The binder covers the open face of a row of short parallel strands, together with the loops at their ends. This face is a patchwork: greasy and aromatic side chains sit among acids, arginines and lysines. The target is a putative Ram signaling pathway protein from Botryosphaeriaceae, and the sequence used may be only one domain of it. The binder is a nanobody, whose three variable loops (CDR1, CDR2 and CDR3) do most of the touching. Both chains are numbered sequentially from their first residue.

Target sequence: MSEDRPPLSDDEVVALVRKTIEQAREDTTRRTEPDVVKDLAQPGITIDLGHHALRRLPEEVIDIIKADIERLALSHNSFNTLPLRMSECVRLRYLNVRYNALREFPPAILQLPTLEILDVSKNKIREIPEEISNLTSLKVLAIQRNRIERLPVCIGDISSLHMLKLDGNPVVFPPPEICSIKDKAPAPSGDNERDALITTQVKRYLRQVATRERLKVESEGDSR

Starting binder sequence: QVQLQESGGGLVQPGGSLRLSCAASGRISKDGEMSWFRQAPGKEREFVAVALRKFNSAFYADSVQGRFTVSRDDAKNTVYLQMNSLKPEDTAVYYCAINQGEFAGGRPDYWGQGTQVTVSS

Folding the sequences together gives this model.
């Protein structure tokens, strides 16, 4: 992260968001007839705020985007957390917070059941909370290059999750051999197919652990 | 510069299927997104689908979810839209679009000329 460039002010961030929305609407409304079809839900919007040395999102930004935001990029900034009001973004399906300074998994993200793709790679996150299971639509979880030592067992039960990217973490649970492909013959189509196979392997392992723990509790009759 | 050529449009009966193709000439960044939009008569241009290389994933507008499938062949710089269970409201000009960015931001950098799809009995 360069210290040569000052972060945008709150007013500058708001102005950038409004400009982005205005330009997107101009691109989608190129027709001669006015507003004939206003009776349907507004199209979702996509906002890219990457590479702006941001440390926070102004509250006004949330007010502007919350009803319609579907894809939000905050990549390559200096966020150490995300605002709790992100949970108000009820249409959010894609969130990219790659290359930031997150030390904890942002709590607001755990209240976004519409979220399908989450990229928090290249941060300083240490734990994935159990509440990750609240993300019932989650298909992709990119957590590579963080400080994560343990994955919660509930990840095995997120049926929608098909792509878990976890390279570059000090993972001790699941065991490291579960988090990699034992066969040295790499697939020719690259990292995504490799990571999909690893995801299947990790989820299977975690489900087996969950089952073993459930059976152990039942057989012992002990509640701790 | 990137140039986009759509093909595969036409007239089809309700319940039918159609496959659109869009070939890109020129350089697409490795993080580039290839997408489909459509514009029906009297309506605004709307998002239909996007193919994400980064995650081998796709997003769809709610109106087409479960009926349309987007895919890409990166070796050919081509994106496809398989449209099944077509309805009269799918009648539109379909546009291919490309965004040259790690995260697309949703605003395409390049647009094709469009191909007409008409669904009528």
């Amino acid at each position: 992260m360069s210290e040569d460039r000052p972060p945008l002010s709150d007013d500058e961030v708001v102005a950038l968001v409004r400009k982005t929305i205005e330009q997107a609407r101009e691109d989608t409304t190129r027709r001669t007839e006015p507003d004939v079809v206003k009776d349907l839900a507004q199209p979702g919007i996509t906002i890219d705020l990457g590479h702006h040395a941001l440390r926070r999102l102004p509250e006004e930004v949330i007010d502007i985007i919350k009803a319609d935001i579907e894809r939000l990029a905050l990549s390559h900034n200096s966020f150490n957390t995300l605002p709790l009001r992100m949970s108000e973004c009820v249409r959010l399906r894609y969130l990219n917070v790659r290359y930031n300074a997150l030390r904890e998994f942002p709590p607001a993200i755990l209240q976004l059941p519409t979220l399908e793709i989450l990229d928090v790679s290249k941060n300083k996150i240490r734990e994935i909370p159990e509440e990750i299971s609240n993300l019932t639509s989650l298909k992709v979880l990119a957590i590579q290059r963080n400080r994560i030592e343990r994955l919660p067992v509930c990840i095995g039960d997120i049926s929608s999750l098909h792509m878990l990217k976890l390279d570059g973490n000090p993972v001790v649970f699941p065991p490291p051999e579960i988090c990699s492909i034992k066969d040295k013959a790499p697939a020719p189509s690259g990292d995504n197919e490799r990571d999909a196979l690893i995801t299947t392997q990790v989820k299977r392992y975690l489900r087996q652990v969950a089952t073993r723990e459930r059976l152990k509790v039942e057989s012992e009759g002990d509640s701790r | 510069q990137v140039q986009l050529q759509e093909s595969g449009g036409g007239l089809v009966q309700p319940g039918g299927s159609l496959r659109l193709s869009c070939a890109a000439s020129g350089r697409i960044s490795k993080d580039g997104e290839m997408s489909w939009f459509r514009q029906a008569p009297g309506k605004e241009r709307e998002f239909v689908a996007v193919a994400l290389r980064k995650f081998n994933s796709a997003f769809y507008a709610d109106s087409v979810q479960g009926r349309f499938t987007v895919s890409r062949d990166d070796a050919k710089n081509t994106v496809y839209l398989q449209m099944n269970s077509l309805k009269p409201e799918d009648t539109a000009v379909y546009y291919c679009a490309i965004n040259q960015g790690e995260f697309a931001g949703g605003r395409p950098d390049y647009w094709g000329q469009g191909t007409q799809v008409t669904v009528s009995s």

In the starting model, binder CDR2 ran along the strands. Its Phe55 lay against target Ile117, Asp119, Val140 and Lys165, and its Phe59 against Arg71, Arg93, Tyr94, Glu116 and Ile117. Between them, Lys54 formed a salt bridge with Asp119, although it also sat near the equally positive Arg98. From CDR3, Phe103 covered Thr46, Asp48, Arg71, Ala73 and Tyr94, while Arg107 paired with Asp27. Glu33 in CDR1 formed a salt bridge with Arg71. All the structures and binding effects described here were computed, not measured, and may be mistaken.

The starting design was the first template. Each trial altered the current template, which was replaced only when a variant was predicted to be better.

## Trial 1: F55I + N56Y

F55I + N56Y, two neighboring changes in CDR2, was predicted to bind much more weakly than the template, which stayed in place. Phe55 had rested on Ile117, Asp119, Val140 and Lys165, and Asn56 had hydrogen-bonded to target Asn192. The model found no reliable placement for the variant, so its new contacts cannot be read. Losing the aromatic ring at 55 may have hurt, but the effect of Tyr56 was not separated from it.

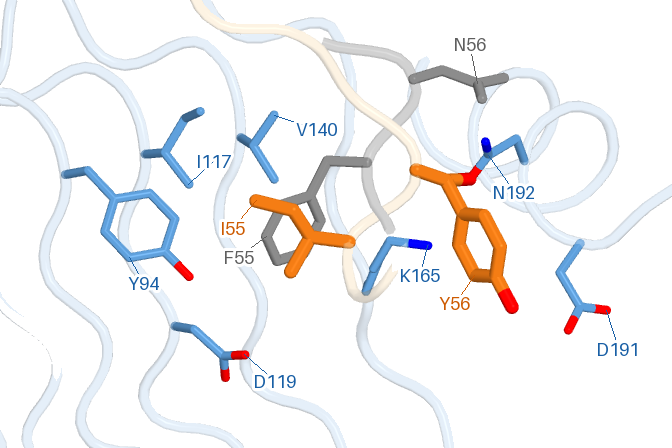
F55I and N56Y, old side chains in gray and new ones in orange, with target residues including Ile117, Asp119, Val140 and Asn192 in blue. Each close-up shows one of several predicted models, with close polar atoms joined by dashes; only those that persist from model to model count as bonds in the text.

## Trial 2: S57D + R107G

S57D + R107G, one change in CDR2 and one in CDR3, underperformed the template in silico, and the template was kept. Ser57 had made only light contact with Ile117 and Val140. Asp57 gained a salt bridge with target Lys139 and a hydrogen bond to His162. Against that, Gly107 gave up the salt bridge between Arg107 and Asp27, and Phe59 lost its contacts with Tyr94 and Ile117. The lost charge pair may have outweighed the new one, though the two changes were not tested apart.

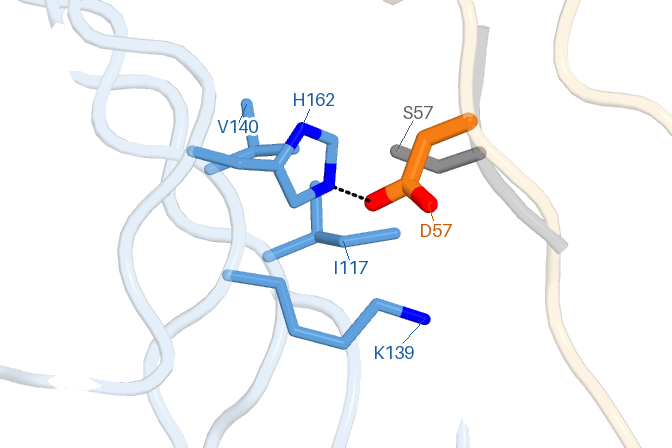
S57D, with target Ile117, Lys139, Val140 and His162.

## Trial 3: L52E + F55L

L52E + F55L, both in CDR2, was predicted to be strongly harmful, and the template did not change. Leu52 had sat against target Tyr94, and Phe55 had its four-residue contact around Ile117 and Val140. Again the model settled on no dependable pose. A charged Glu52 beside an aromatic residue and a smaller, ringless Leu55 are both plausible causes, and the trial cannot choose between them.

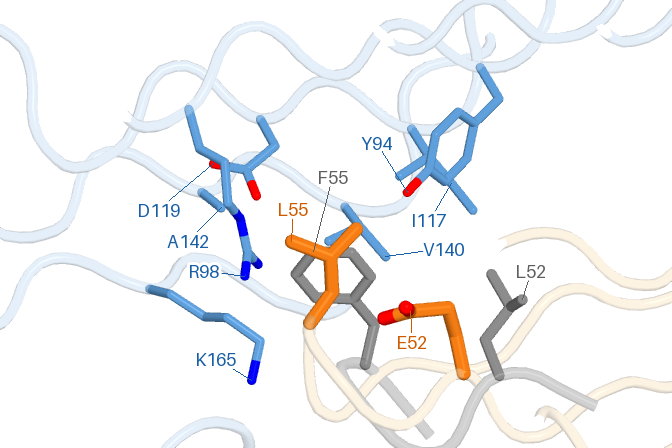
L52E and F55L, with target residues including Tyr94, Ile117, Asp119 and Val140.

## Trial 4: N56G

N56G, a single change in CDR2, was predicted to bind more tightly than the template and became the new template. Asn56 had bonded to and rested against target Asn192; Gly56 merely grazed His162, Met163 and Asn192. Other contacts went too: the backbone hydrogen bond from Lys54 to Asn192, and those of Phe59 with Tyr94 and Ile117. The one listed gain was a salt bridge between binder Asp62 and target Arg93. That may have helped, but the contacts alone do not fully account for the improvement.

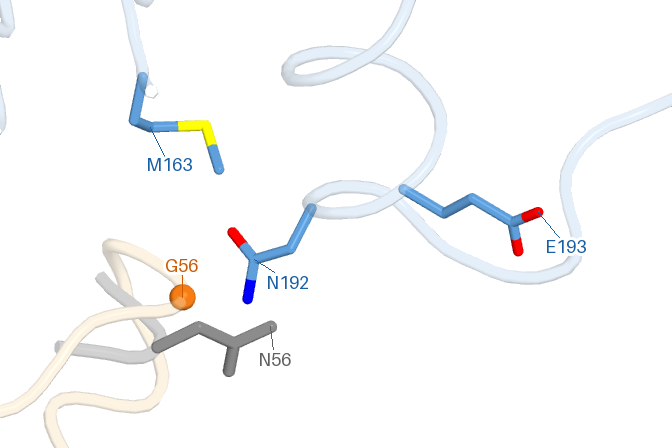
N56G, with target Met163, Asn192 and Glu193.

## Trial 5: S57T + A104K

S57T + A104K, in CDR2 and CDR3, was predicted to bind more weakly, so the template stood. In that template Ser57 hydrogen-bonded to target His162. Thr57 kept this bond and also leaned on Val140. Ala104 had no lasting contact, and Lys104 found only a slight one with Asp48. Phe55 lost its contact with Ala142. These modest shifts do not clearly explain the result, nor do they show which change was responsible.

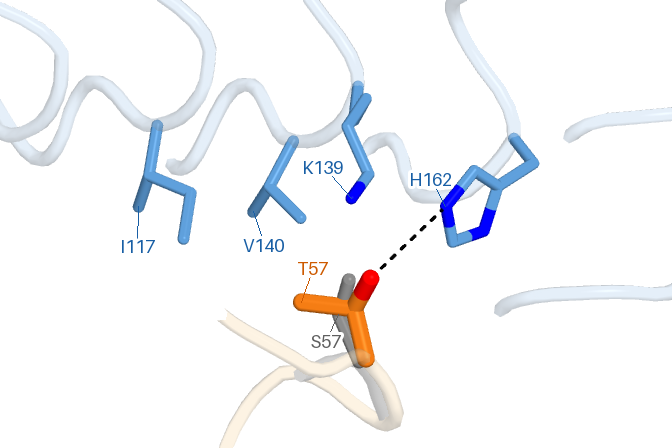
S57T, with target Ile117, Lys139, Val140 and His162.

## Trial 6: L52I

L52I, a single change in CDR2, was predicted to be harmless: the variant performed about as well as the template, which was retained. Leu52 had touched target Tyr94 and Ile117, and Ile52 kept only the contact with Tyr94. The two side chains are similar in size and equally greasy, which probably explains why so little changed.

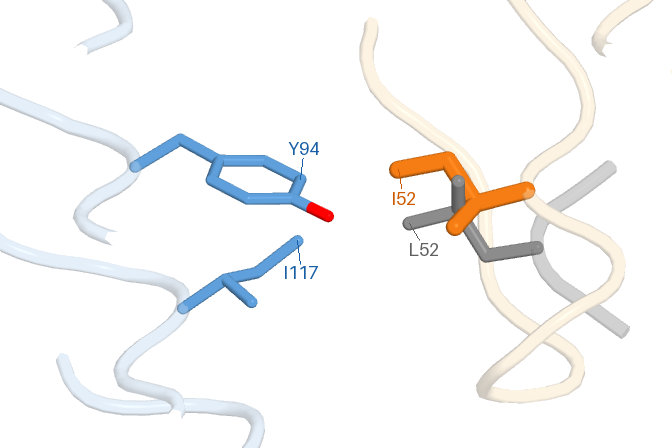
L52I, with target Tyr94 and Ile117.

## Trial 7: L52I + K54D

L52I + K54D, again in CDR2, made the modelled interface deteriorate badly, and the template was kept. Lys54 had formed a salt bridge with target Asp119 while its backbone bonded to Lys165. Asp54 kept the backbone bond but lost the salt bridge. Since L52I alone had made almost no difference, K54D was the likelier cause. An acid cannot pair with Asp119 as a lysine does, and that probably mattered more than any relief from the nearby Arg98.

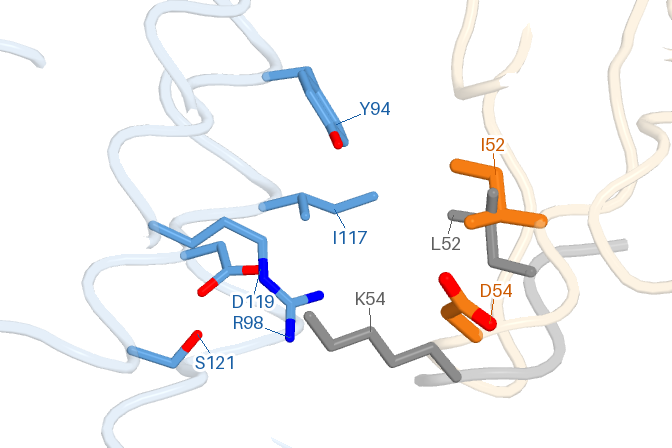
L52I and K54D, with target residues including Tyr94, Arg98, Ile117 and Asp119.

## Trial 8: E33Y + G56N

E33Y + G56N, in CDR1 and CDR2, was predicted to bind far more weakly than the template, which remained. Glu33 no longer had a lasting target contact by this stage, and Gly56 only brushed His162, Met163 and Asn192. The variant had no trustworthy pose to compare. Restoring Asn56 reversed the change that had helped in Trial 4, so some loss was to be expected; whether Tyr33 added to it is unknown.

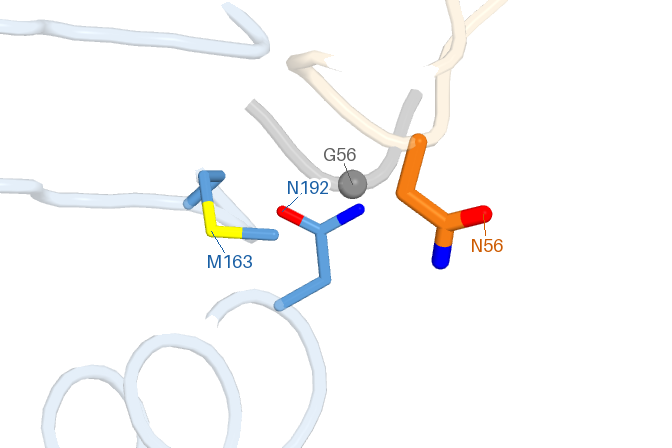
G56N, with target Met163 and Asn192.

## Trial 9: E102R + G105S

E102R + G105S, both in CDR3, underperformed in silico, leaving the template as it was. Glu102 had formed a salt bridge with target Arg98. Arg102 instead used its side chain to bond to the backbone of Gly50. Residue 105 moved from a faint contact with Thr46 to equally faint ones with Thr20, Gln23 and Ala24. Losing the opposite-charge pair with Arg98 is a reasonable explanation, but Ser105 was not ruled out.

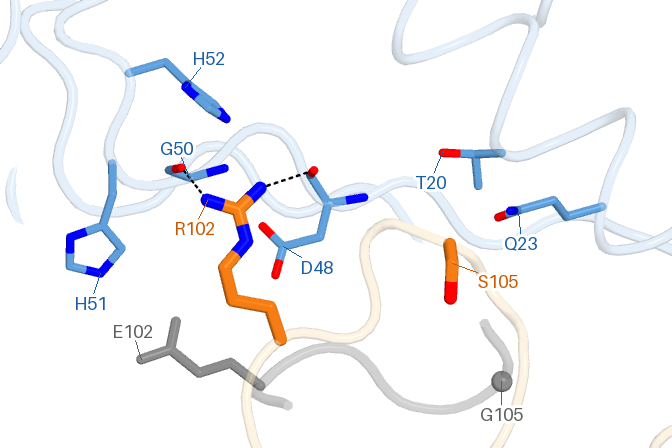
E102R and G105S, with the old binder laid onto the new pose and target residues including Thr20, Gln23, Asp48 and Gly50.

## Trial 10: S57Y

S57Y, alone in CDR2, was predicted to be harmful, and the template stayed. Tyr57 made more contacts of its own than Ser57 had: hydrogen bonds to target Glu116 and Lys139, and packing against Ile117, Lys139 and His162. Phe59 also regained Tyr94 and Ile117. The costs were Ser57's bond to His162, the Asp62–Arg93 salt bridge and Phe55's contact with Ala142. The much larger side chain may have disturbed its surroundings more than its new contacts repaid.

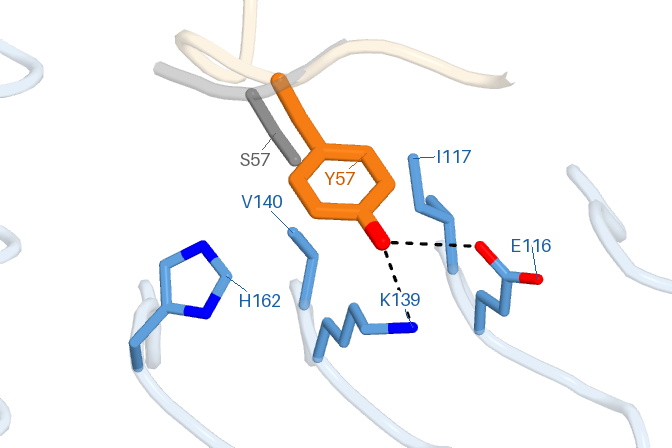
S57Y, with target Glu116, Ile117, Lys139, Val140 and His162.

## Trial 11: F55K + F103Y

F55K + F103Y, in CDR2 and CDR3, was predicted to bind much more weakly, and the template was not replaced. Phe55 had covered target Ile117, Asp119, Val140, Ala142 and Lys165, while Phe103 had covered a second patch from Thr46 to Tyr94. No reliable pose emerged. Lys55 would have put a positive charge in a largely greasy site that also holds Lys165, a likely problem, but Tyr103 could have contributed as well.

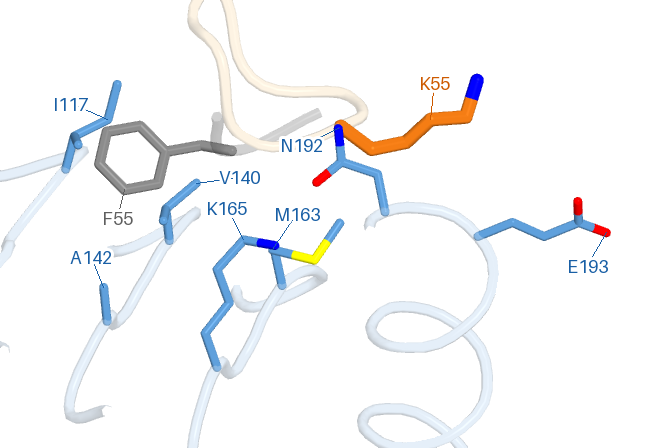
F55K, with the variant laid onto the earlier design's pose and target residues including Ile117, Val140, Ala142 and Lys165.

## Trial 12: K30T + F55Y

K30T + F55Y, in CDR1 and CDR2, outperformed the template in silico and took its place. Lys30 had only skimmed target Asp191, and Thr30 had no lasting contact. Tyr55 stayed against Ile117, Asp119, Val140 and Ala142, reached Tyr94, and added a hydrogen bond to Asp119, though it lost Lys165. Keeping the ring while gaining a polar contact is the likelier source of the improvement, but the pair was never split.

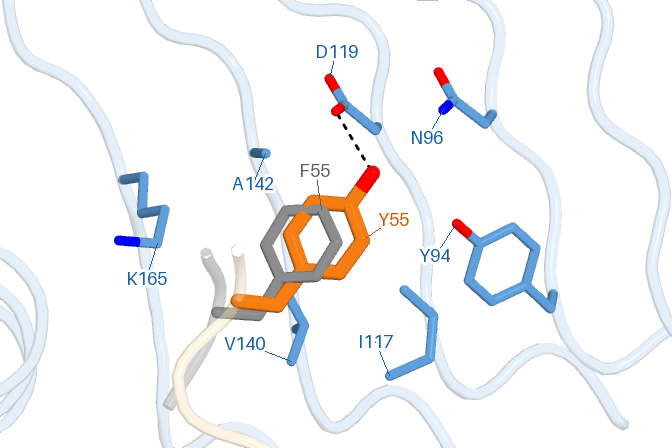
F55Y, with target residues including Tyr94, Ile117, Asp119 and Val140.

## Trial 13: F59V

F59V, a single change in CDR2, was predicted to be strongly harmful, so the template held. Phe59 had rested against target Arg71 and Arg93. Val59 kept Arg93 and gained Ile117 but lost Arg71, and Tyr55 let go of Ala142. Valine is smaller and has no aromatic ring, so it was probably a poorer cover for the two arginines.

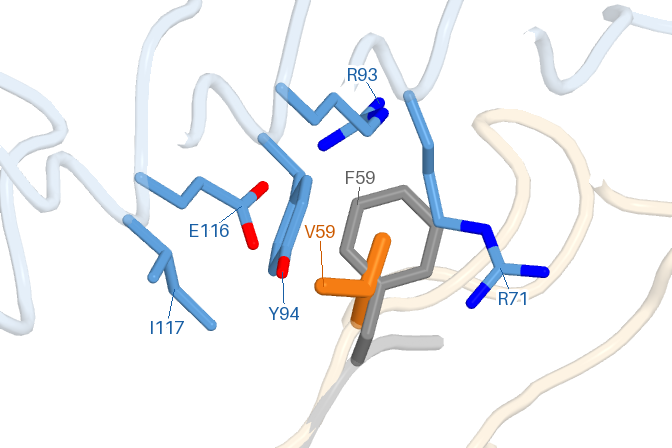
F59V, with target Arg71, Arg93, Tyr94, Glu116 and Ile117.

## Trial 14: M34I + G105S

M34I + G105S, in CDR1 and CDR3, was predicted to bind more tightly and became the new template. Residue 34 had no lasting target contact before or after. Ser105 made only light contact with target Thr46 and Asp48. Nearby, Glu102 came to rest against Asp48 and Ala73, while Leu52 lost Tyr94 and Ile117. G105S had also been part of the weaker pair in Trial 9, so its effect may depend on its partner. The contacts do not show which change helped.

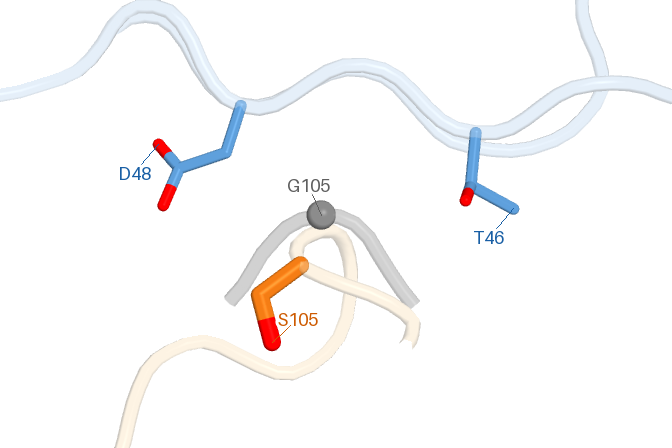
G105S, with target Thr46 and Asp48.

## Trial 15: R53L + S105P

R53L + S105P, in CDR2 and CDR3, made the modelled interface much worse, and the template was kept. Residue 53 bonded to target Asn192 through its backbone, and Leu53 preserved that bond. Pro105 packed against Thr46, but the whole binder settled differently. Glu102 lost Asp48, Ala73 and its hydrogen bond to Tyr94, even as Lys54 regained its salt bridge with Asp119. Proline's rigidity may have disturbed CDR3, though Leu53 cannot be excluded.

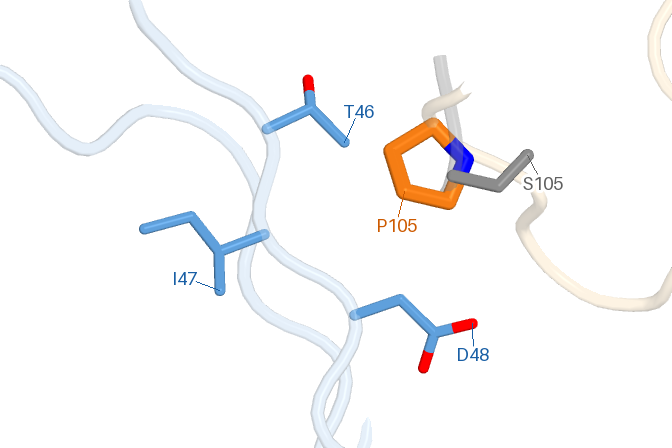
S105P, with target Thr46, Ile47 and Asp48.

## Trial 16: F103Y

F103Y, a single change in CDR3, was predicted to bind far more weakly than the template, which stayed. Phe103 had lain against target Arg71 and Tyr94, with a backbone hydrogen bond to Arg71. Tyr103 lost all of this and packed against Asp48 instead. Glu102 also lost Asp48, Ala73 and Tyr94. The added hydroxyl is the only chemical difference, so this site seems to prefer a ring without a polar group.

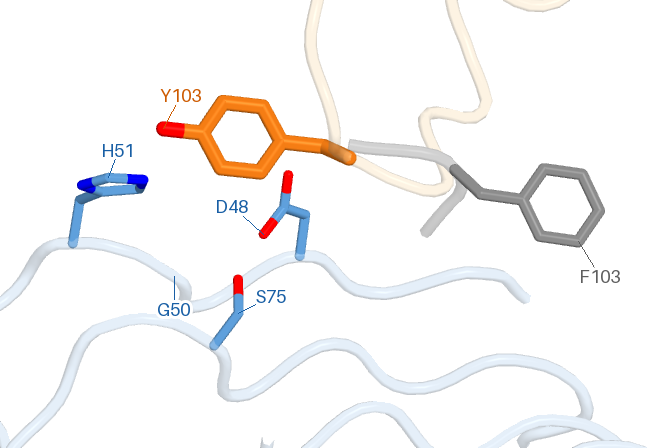
F103Y, with the old binder laid onto the new pose and target Asp48, Gly50, His51 and Ser75.

## Trial 17: S57R + A104K

S57R + A104K, in CDR2 and CDR3, was predicted to be strongly harmful, and the template was unchanged. Arg57 packed against target Ile117, Val140 and His162 but lost Ser57's hydrogen bond and came close to the equally positive Lys139. Ala104 had nestled against Arg71, Leu72, Ala73 and Tyr94; Lys104 only grazed Asp48. The binder shifted, and the Asp62–Arg93 salt bridge disappeared. Like charges at 57 and a bulkier residue at 104 could each have contributed.

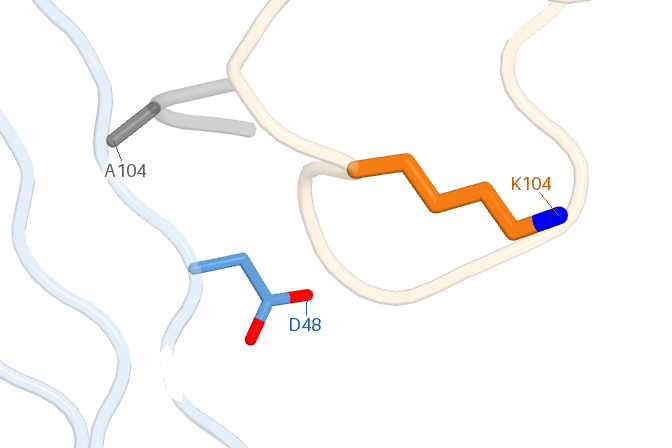
A104K, with the old binder laid onto the new pose and target Asp48.

## The best design

The best design overall was the template set in Trial 14. It carries K30T, M34I, F55Y, N56G and G105S, and is predicted to bind much more tightly than the starting design.

Final binder sequence: QVQLQESGGGLVQPGGSLRLSCAASGRISTDGEISWFRQAPGKEREFVAVALRKYGSAFYADSVQGRFTVSRDDAKNTVYLQMNSLKPEDTAVYYCAINQGEFASGRPDYWGQGTQVTVSS

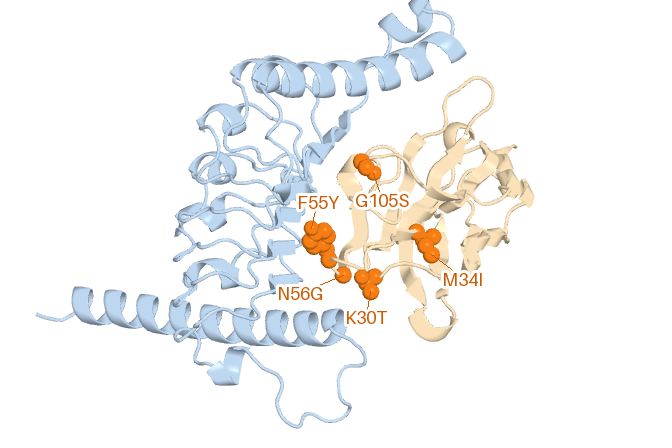
The whole final complex, with the target in pale blue, the binder in pale orange, and the side chains that differ from the start as orange spheres.

## What this target wants from a binder

The predictions favor aromatic residues at three binder positions. Position 59 needs phenylalanine's ring against target Arg71 and Arg93; valine alone was costly. Position 103 favors phenylalanine specifically, since adding just a hydroxyl did great harm. Position 55 appears to want a ring over Ile117 and Val140, with tyrosine adding a bond to Asp119. Isoleucine, leucine and lysine all fared badly there, though every change at 55 was tested with a partner.

Small residues suit the positions between and beside them. Glycine beat asparagine at 56 on its own. Serine at 57, bonded to His162, was never improved upon: tyrosine alone was worse, and aspartate, threonine and arginine were worse in pairs. Alanine at 104 fits closely in the final model, and both pairs containing lysine there lost ground.

Charge needs matching to its neighbors. Lysine at 54 is favored over aspartate, even though the final model no longer shows its salt bridge with Asp119. Glutamate at 102 looks worth keeping, with less certainty. Position 52 accepts leucine or isoleucine, while glutamate there failed only alongside F55L. Serine at 105 is acceptable in the best design, but proline is a risk. The value of Thr30 and Ile34, which have no lasting target contact, remains unresolved.

The safest course, on these predictions, is to keep the rings at 55, 59 and 103, keep 56, 57 and 104 small, and avoid bulk or unmatched charge around them.